# Side-chain changes in a minibinder against a Methylobacterium DUF6883 protein

The target is a DUF6883 domain-containing protein from Methylobacterium, possibly a single domain of it. Its site combines a helix face with neighbouring strands and loops, where hydrophobic patches lie among acidic side chains.

Target sequence: MSRFGGRVPVPCIPDAKIGGYLLDDRHAEGGPKAAFFLSRGFTREDPRSFIAALLEHGCSDNLVASVENRFVIKYICEGPMQMPDGSRHPVRSVWKQIDDGALMALVTAYPITPPSAR

Starting minibinder, 71 residues: QNVSISYLREQIKNNRFVFRLFKKAGRKRKVRRFRRFVRRLQRLFRRKLKAAGQQLTEEDEEQEEEFEALQ

Predicted complex (target, then binder):
């Protein structure tokens, strides 16, 4: 079990985050992330597979850090995500605690580079 | 920040979908995890309904019963 504990609040994804940000390749901030996920076979027309992949990713097995200040707790998850095209790629997902710690809402997600060759 | 009843209903629907996906795929550890998540969400949902002076709709009750029948 990691040093940061083995538990996270229940992960939640606002529907607008999927279609209006993470799968919207025209979004100024989210566009490059969207291009990656779309290129791996996720679609705006059926976002439920992406929702499922993200909810699975936001888990204690993937938790690598929690960042807390007086008003906010964020959870950083890292681990492979299974893509519809059959590939797997490391992804980082960022979650924000909401509802007095009962839930965590997705802030963003993006591919991370594999570690450099050693 | 507090989430609305409608937001929470949406999240329960999403977590039930993921539970069923893993159950169909035979992913036993993920099934246990999402069963727990769905139940935690449903308890929170009932608390928020009570605080708002509301009750489960007939559709809400059917969805909870269908979920429990899978256990």
């Amino acid at each position: 079990m990691s040093r940061f504990g083995g538990r996270v609040p229940v992960p939640c994804i606002p529907d607008a985050k999927i279609g209006g940000y993470l799968l919207d390749d025209r979004h100024a901030e989210g566009g490059p992330k969207a291009a990656f996920f779309l290129s791996r076979g996720f679609t705006r027309e059926d976002p439920r597979s992406f929702i499922a992949a993200l909810l699975e990713h936001g888990c204690s097995d993937n938790l690598v850090a929690s960042v807390e200040n007086r008003f906010v707790i964020k959870y950083i998850c890292e681990g492979p995500m299974q893509m519809p095209d059959g590939s797997r790629h490391p992804v980082r997902s960022v979650w924000k605690q909401i509802d007095d710690g009962a839930l965590m809402a997705l802030v963003t997600a993006y591919p991370i580079t594999p570690p450099s060759a050693r | 920040q507090n989430v609305s009843i409608s937001y929470l209903r949406e999240q329960i629907k999403n977590n039930r979908f993921v539970f069923r996906l893993f159950k169909k795929a035979g992913r036993k550890r993920k099934v246990r995890r999402f069963r727990r998540f769905v139940r935690r969400l449903q308890r929170l949902f009932r608390r928020k309904l009570k605080a708002a002076g509301q009750q489960l709709t007939e559709e809400d009750e059917e969805q909870e019963e269908e979920f429990e029948a899978l256990q």

All structures and outcomes here are computed predictions, and none is measured in an assay.

## p.Phe34Asn

Phe34, in the binder's second helix, rests against target Leu55 and Glu56. With asparagine in its place, computed binding goes down, and the starting design is retained. Asn34 makes no lasting target contact, probably being too short and polar to cover this helix surface.

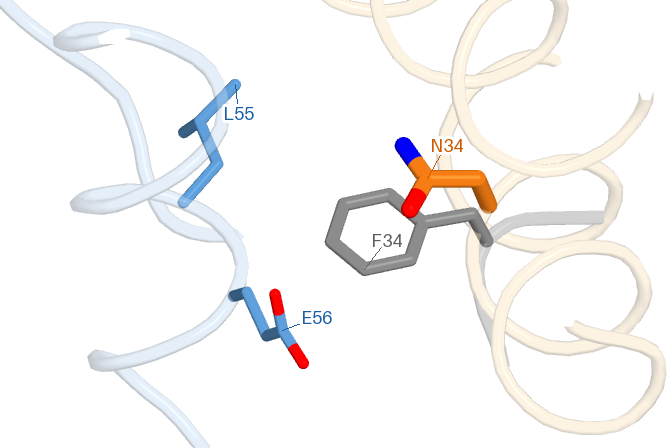
The p.Phe34Asn change is shown with the old side chain in gray, the new one in orange, and target Leu55 and Glu56 in blue. Dashes in these pictures mark polar contacts in a single prediction; the description keeps to bonds found in a majority of the models.

## p.Asn14Asp

Asn14, in the binder's first helix, lies against target Ile51. The aspartate variant underperforms in silico and is dropped. Asp14 still meets Ile51 but places a negative charge near target Asp15, suggesting repulsion.

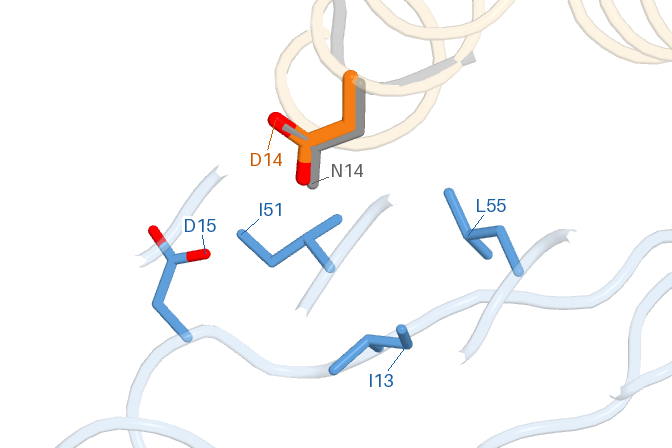
The p.Asn14Asp change is shown with target Ile13, Asp15, Ile51 and Leu55.

## p.Tyr7Phe and p.Val31Met

Binder Tyr7, in the first helix, covers target Cys12 and Pro14, while Val31 in the second has no stable target partner. With phenylalanine and methionine respectively, the modelled interface improves greatly, and both are carried forward.

Phe7 keeps the same partners, Met31 stays off the target, and binder Val3 loses its backbone hydrogen bond to target Asp99. A ring without a hydroxyl may suit this nonpolar patch, but the contacts do not explain so large a gain, and neither change can be credited alone.

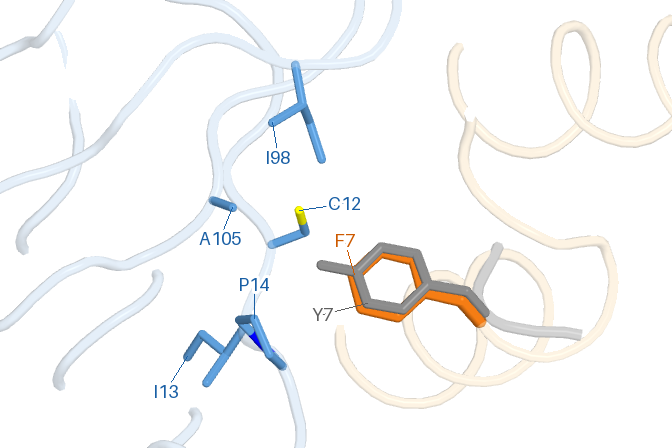
The p.Tyr7Phe change appears beside target Cys12, Ile13, Pro14, Ile98 and Ala105.

## p.Asn14Glu and p.Arg33Met

Glutamate replaces binder Asn14 beside target Ile51, and methionine replaces second-helix Arg33, which touches target Cys59 and forms a salt bridge with Asp61. Computed binding goes down relative to the best design so far, so neither is kept.

Glu14 only grazes Ile51, while Met33 lies against target Glu56 and Cys59 without the salt bridge. Either loss could contribute.

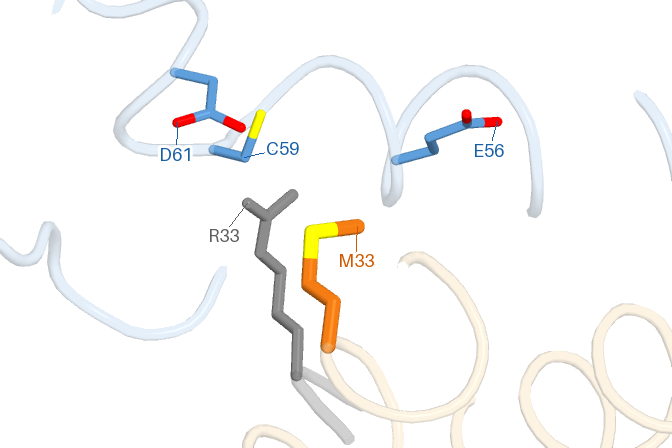
The p.Arg33Met change is drawn with target Glu56, Cys59 and Asp61.

## p.Gln11Met and p.Leu44His

Binder Gln11, in the first helix, touches target Cys12 and hydrogen-bonds to the Ile13 backbone; binder Leu44, in the second, meets target Leu103. The variant carrying methionine and histidine underperforms in silico and is set aside.

Met11 contacts Cys12 and Ile13 without the hydrogen bond. His44 leaves Leu103 for target Ala102 and a hydrogen bond to Asp99. The new contacts apparently do not compensate for the old.

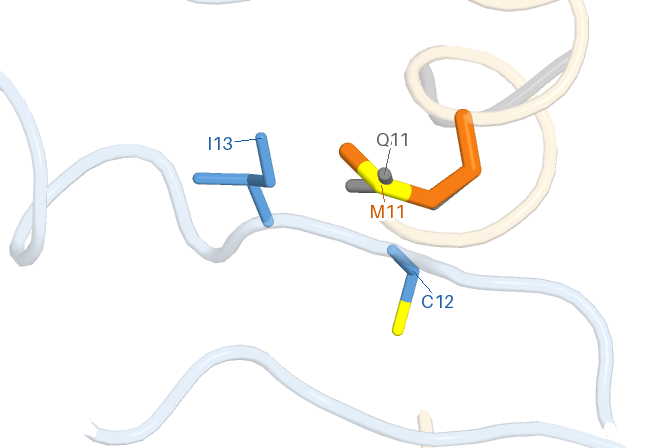
The p.Gln11Met change is shown beside target Cys12 and Ile13.

## p.Gln1Gly and p.Phe7Ala

Gln1, in the binder's N-terminal loop, touches target Ile98 and pairs backbone to backbone with Asp99; binder Phe7 covers target Cys12 and Pro14. When they become glycine and alanine, the modelled interface deteriorates sharply, and both changes are discarded.

Gly1 preserves the backbone bond, but Ala7 has no persistent contact, and binder positions 1 and 3 both lose Ile98. Reduced nonpolar burial is a likely cause, though each change's share is unknown.

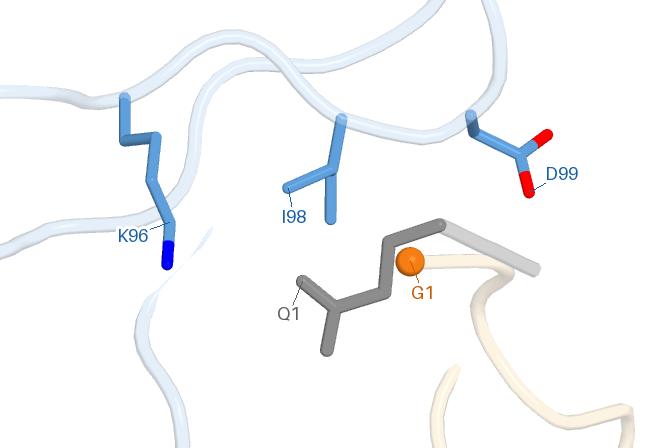
The p.Gln1Gly change appears with target Lys96, Ile98 and Asp99.

## p.Glu10His and p.Gln11Tyr

Histidine replaces binder Glu10, which sits near the like charge of target Asp15, and tyrosine replaces binder Gln11 at target Cys12 and Ile13. Computed binding goes down steeply, and the pair is dropped.

His10 has no stable partner, while Tyr11 touches Cys12 and hydrogen-bonds to the target backbone at Pro11 and Ile13. Binder Phe7 and Asn14 lose target Pro14 and Ile51 respectively, so the pair may unsettle the first helix.

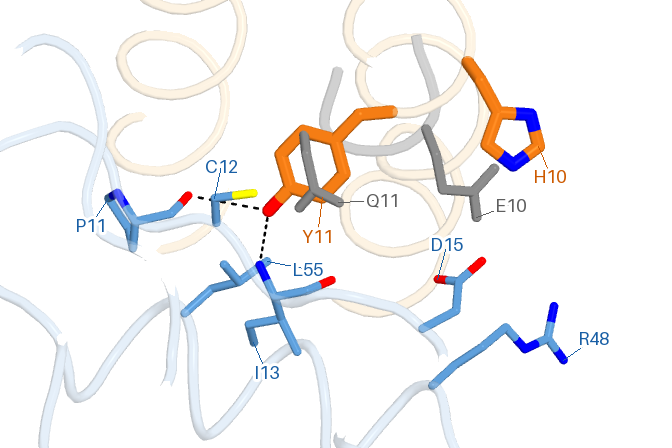
The p.Gln11Tyr and p.Glu10His changes are shown with target Pro11, Cys12, Ile13 and Asp15.

## p.Val3Arg

Val3, in the binder's N-terminal loop, nestles against target Ile98, Asp99 and Leu103. Arginine here underperforms in silico and is not kept. Arg3 finds no lasting partner despite the acidic Asp99, and binder Gln1 loses its hold on Ile98 and Asp99. The long, charged side chain seems to dislodge the loop.

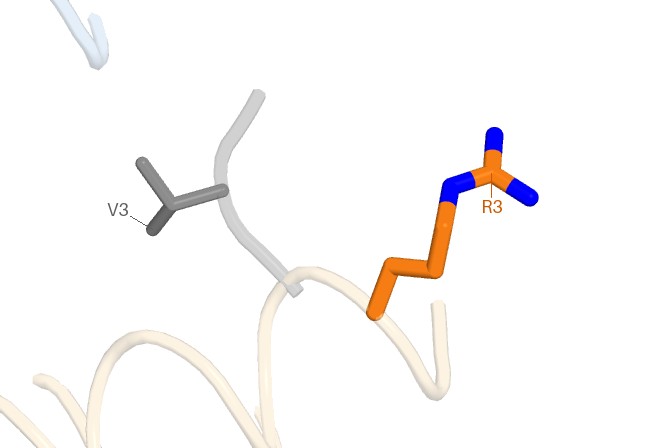
The p.Val3Arg change is shown with the old binder overlaid on the new pose and no target residue near enough to draw.

## p.Val3Ala

The same binder valine, against target Ile98, Asp99 and Leu103, now becomes alanine. Computed binding goes up, making this the best design so far. Ala3 gives up Ile98 and Leu103 but touches Asp99 and forms a backbone hydrogen bond to it. A small side chain plausibly lets the main chain settle against the target loop.

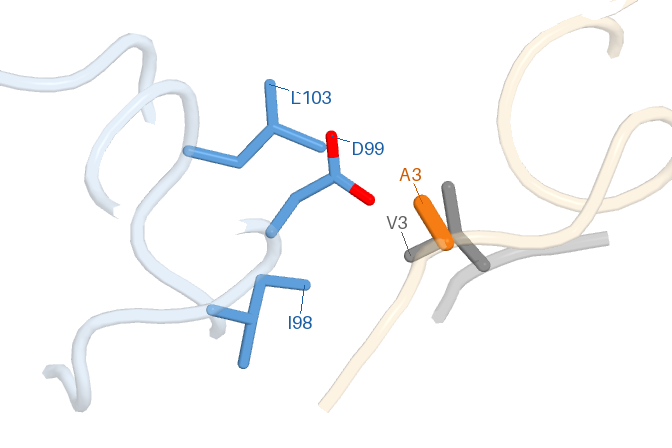
The p.Val3Ala change is drawn with target Ile98, Asp99 and Leu103.

## p.Phe7Tyr and p.Arg33Lys

Binder Phe7, on target Cys12 and Pro14, reverts to tyrosine, and binder Arg33, at target Cys59 and Asp61, becomes lysine. Computed binding is essentially unchanged, and neither is adopted.

Tyr7 adds target Ile98, while Lys33 trades the salt bridge for a hydrogen bond to the Cys59 backbone. Either ring appears acceptable in this setting, although the changes could offset each other.

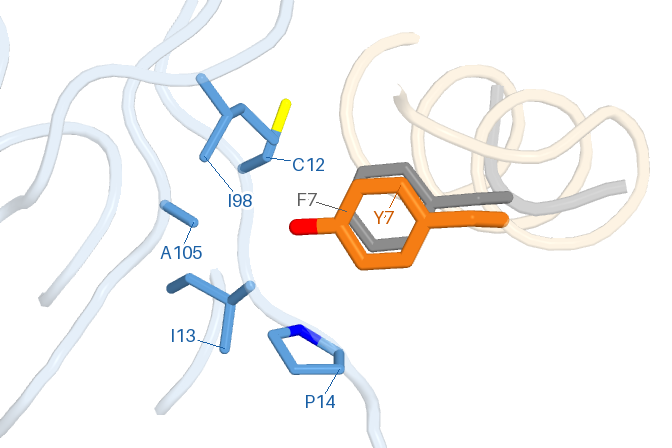
The p.Phe7Tyr change appears beside target Cys12, Ile13, Pro14, Ile98 and Ala105.

## p.Leu44Lys

Lysine replaces binder Leu44, the partner of target Leu103. The modelled interface deteriorates, so leucine stays. Lys44 forms a salt bridge with target Asp99 but abandons Leu103. Because binder Lys48 already pairs with Asp99, another charge probably adds less than the hydrophobic contact provides.

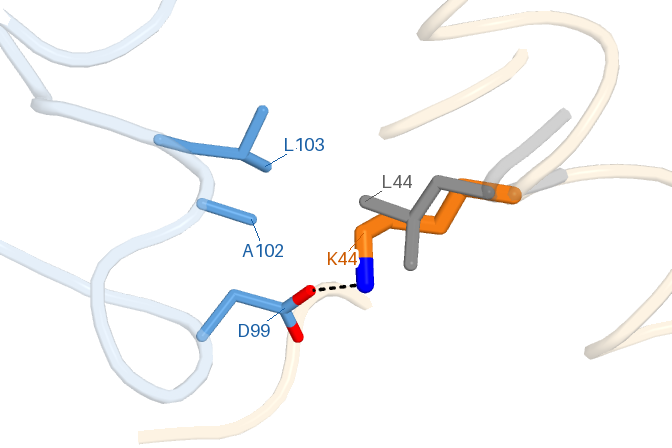
The p.Leu44Lys change is shown with target Asp99, Ala102 and Leu103.

## p.Phe37Arg

Phe37, in the binder's second helix, lies across target Val10 and Pro11. The arginine variant outperforms the best design so far in silico and takes its place.

Arg37 retains both contacts and hydrogen-bonds to the target backbone at Leu55 and Gly58. Its aliphatic stem apparently stands in for the ring while its guanidinium group reaches backbone carbonyls. Elsewhere, binder Phe7 gains target Ile13, and binder Arg27 loses its salt bridge to target Glu56.

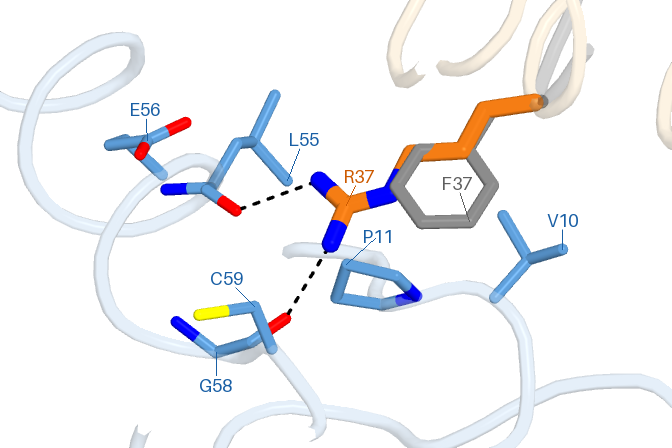
The p.Phe37Arg change is drawn with target Val10, Pro11, Leu55, Glu56, Gly58 and Cys59.

## p.Arg33Met

Binder Arg33, which touches target Cys59 and pairs with Asp61, becomes methionine, this time alone. Computed binding holds level, and arginine is retained. Met33 only brushes target Glu56 and Cys59, while binder Arg27 regains Glu56. The Asp61 bridge thus seems dispensable, which points to p.Asn14Glu in the earlier paired loss, although the background differs.

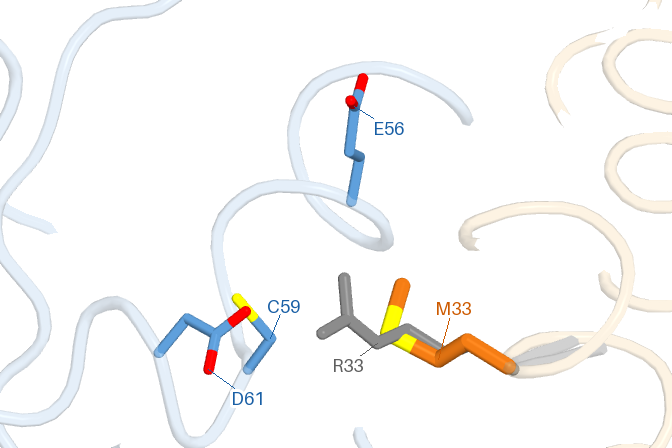
The p.Arg33Met change appears with target Glu56, Cys59 and Asp61.

## p.Leu8Val

Leu8, in the binder's first helix, just reaches target Leu103. With valine, the design performs about equally in silico, and the change is not kept. Val8 has no stable target contact, suggesting that the original touch contributes little.

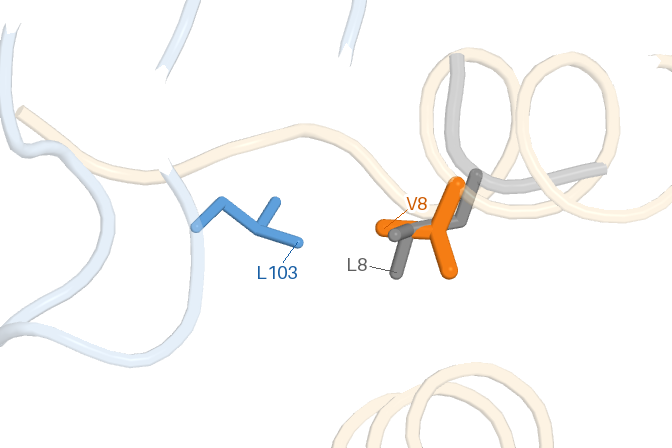
The p.Leu8Val change is shown near target Leu103.

## p.Leu21Val

Further along that helix, binder Leu21 skims target Ala52. Shortening it to valine leaves computed binding much the same, and leucine remains. Val21 loses the contact, which is probably too marginal to matter.

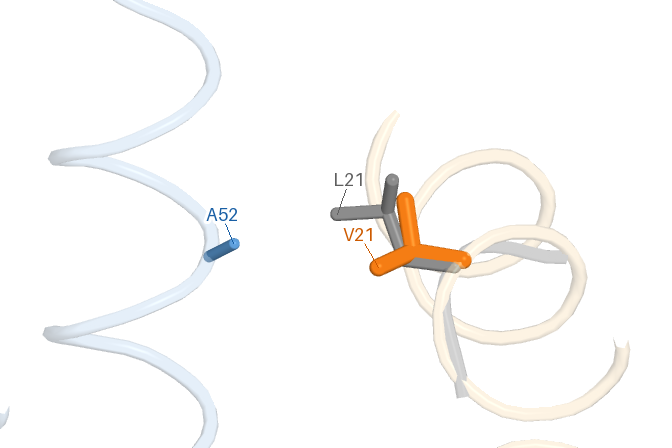
The p.Leu21Val change is drawn near target Ala52.

## p.Asn15Trp

Asn15, in the binder's first helix, lightly touches target Pro11 and Leu55. Tryptophan here underperforms in silico and is discarded. Trp15 presses against target Val10, Pro11 and Leu55 and hydrogen-bonds to the Pro11 backbone. However, binder Phe7, Arg33 and Phe34 lose target Ile13, Cys59 and Leu55 respectively, so the bulky ring may gain contacts at its neighbours' expense.

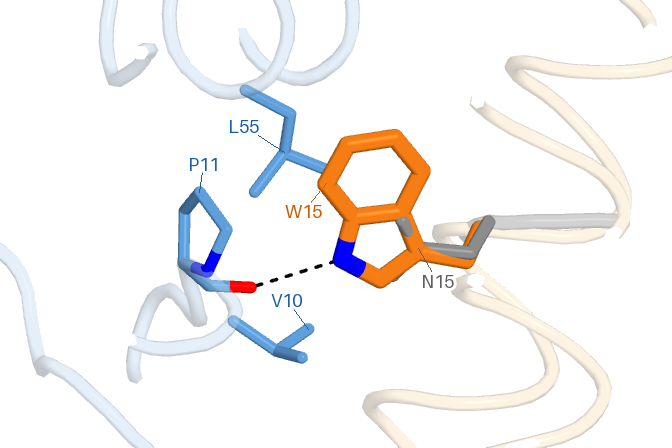
The p.Asn15Trp change appears with target Val10, Pro11 and Leu55.

## p.Arg29Lys

Arg29, in the binder's second helix, has no persistent target partner. With lysine, the modelled interface neither improves nor deteriorates appreciably, and arginine stays. Lys29 is likewise unengaged and keeps the positive charge, which probably explains the tolerance.

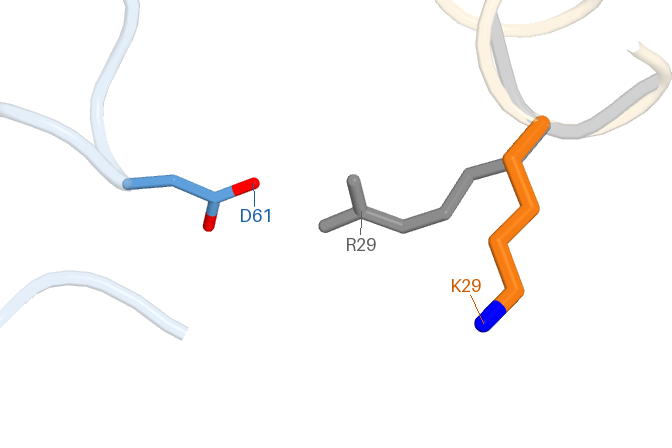
The p.Arg29Lys change is shown with target Asp61.

## p.Asn15Arg and p.Phe17Ile

Arginine replaces binder Asn15, at the edge of target Pro11 and Leu55, and isoleucine replaces first-helix Phe17, which leans on target Arg48. Computed binding goes down by a wide margin, and neither is kept.

Arg15 touches Leu55 and hydrogen-bonds to the Pro11 backbone, and Ile17 still meets Arg48. Yet binder Phe7, Asn14 and Phe22 lose target Ile13, Ile51 and Glu56 respectively. Crowding at position 15 would fit the tryptophan result, but losing the Phe17 ring may also matter.

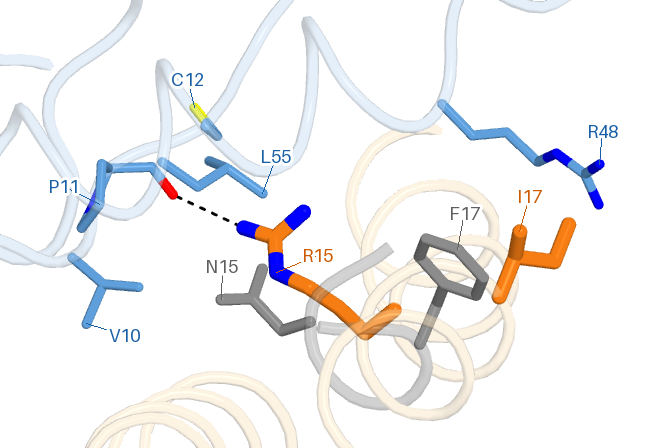
The p.Asn15Arg and p.Phe17Ile changes are drawn with target Val10, Pro11, Cys12, Arg48 and Leu55.

## p.Asn2Lys

Asn2, in the binder's N-terminal loop, makes glancing contact with target Asp99. Lysine leaves computed binding about where it was and is not adopted. Lys2 forms a salt bridge with target Asp100, perhaps too exposed to solvent to add much.

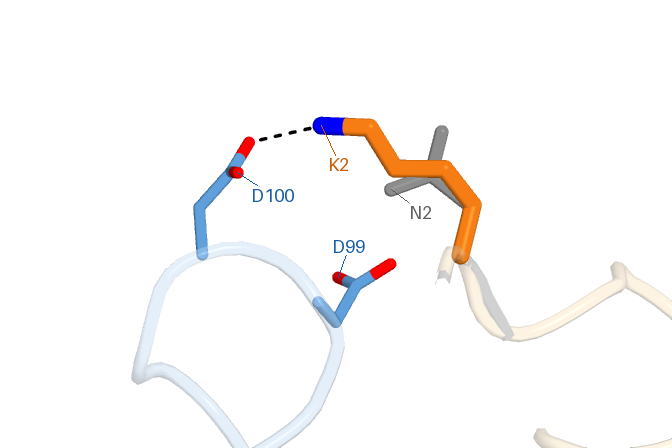
The p.Asn2Lys change appears with target Asp99 and Asp100.

## The design with p.Val3Ala, p.Tyr7Phe, p.Val31Met and p.Phe37Arg

The overall best design carries these four changes. It far outperforms the starting design in silico, and its interface is predicted with confidence.

Final sequence: QNASISFLREQIKNNRFVFRLFKKAGRKRKMRRFRRRVRRLQRLFRRKLKAAGQQLTEEDEEQEEEFEALQ

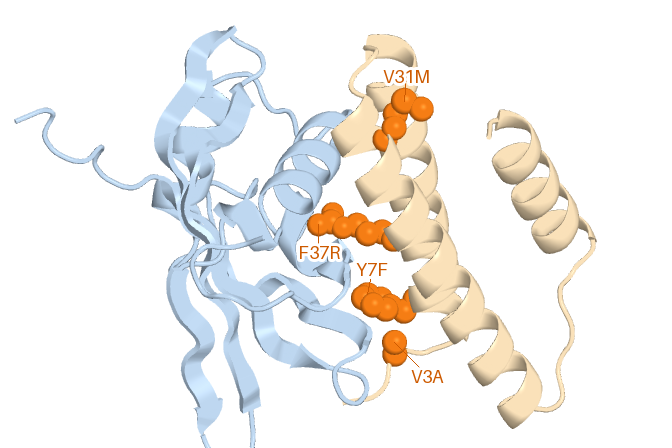
The final complex is shown with the target in pale blue, the binder in pale orange, and side chains that differ from the start as orange spheres.

## What the predictions favor for this target

On the binder's first helix, the predictions favor an aromatic ring at position 7 over target Cys12, Ile13 and Pro14, and neutral Asn14 against target Ile51. Binder Gln11, hydrogen-bonded to the Ile13 backbone, also appears worth keeping, although evidence for positions 7 and 11 comes only from paired changes.

On the second helix, they favor hydrophobic Phe34 against target Leu55 and Glu56, and Leu44 against target Leu103. Arginine suits binder position 37, where it covers target Val10 and Pro11 while reaching the backbone of Leu55 and Gly58. In the binder's N-terminal loop, a small residue at position 3 is preferred, with backbone hydrogen bonding to target Asp99.

The predictions disfavor an acid at binder position 14, bulky residues at 3 or 15, a short polar residue at 34, and lysine at 44. Binder positions 2, 8, 21, 29 and 33 tolerate the single changes tried. An added salt bridge or hydrogen bond does not reliably raise computed binding, particularly when existing nonpolar contacts are lost alongside it.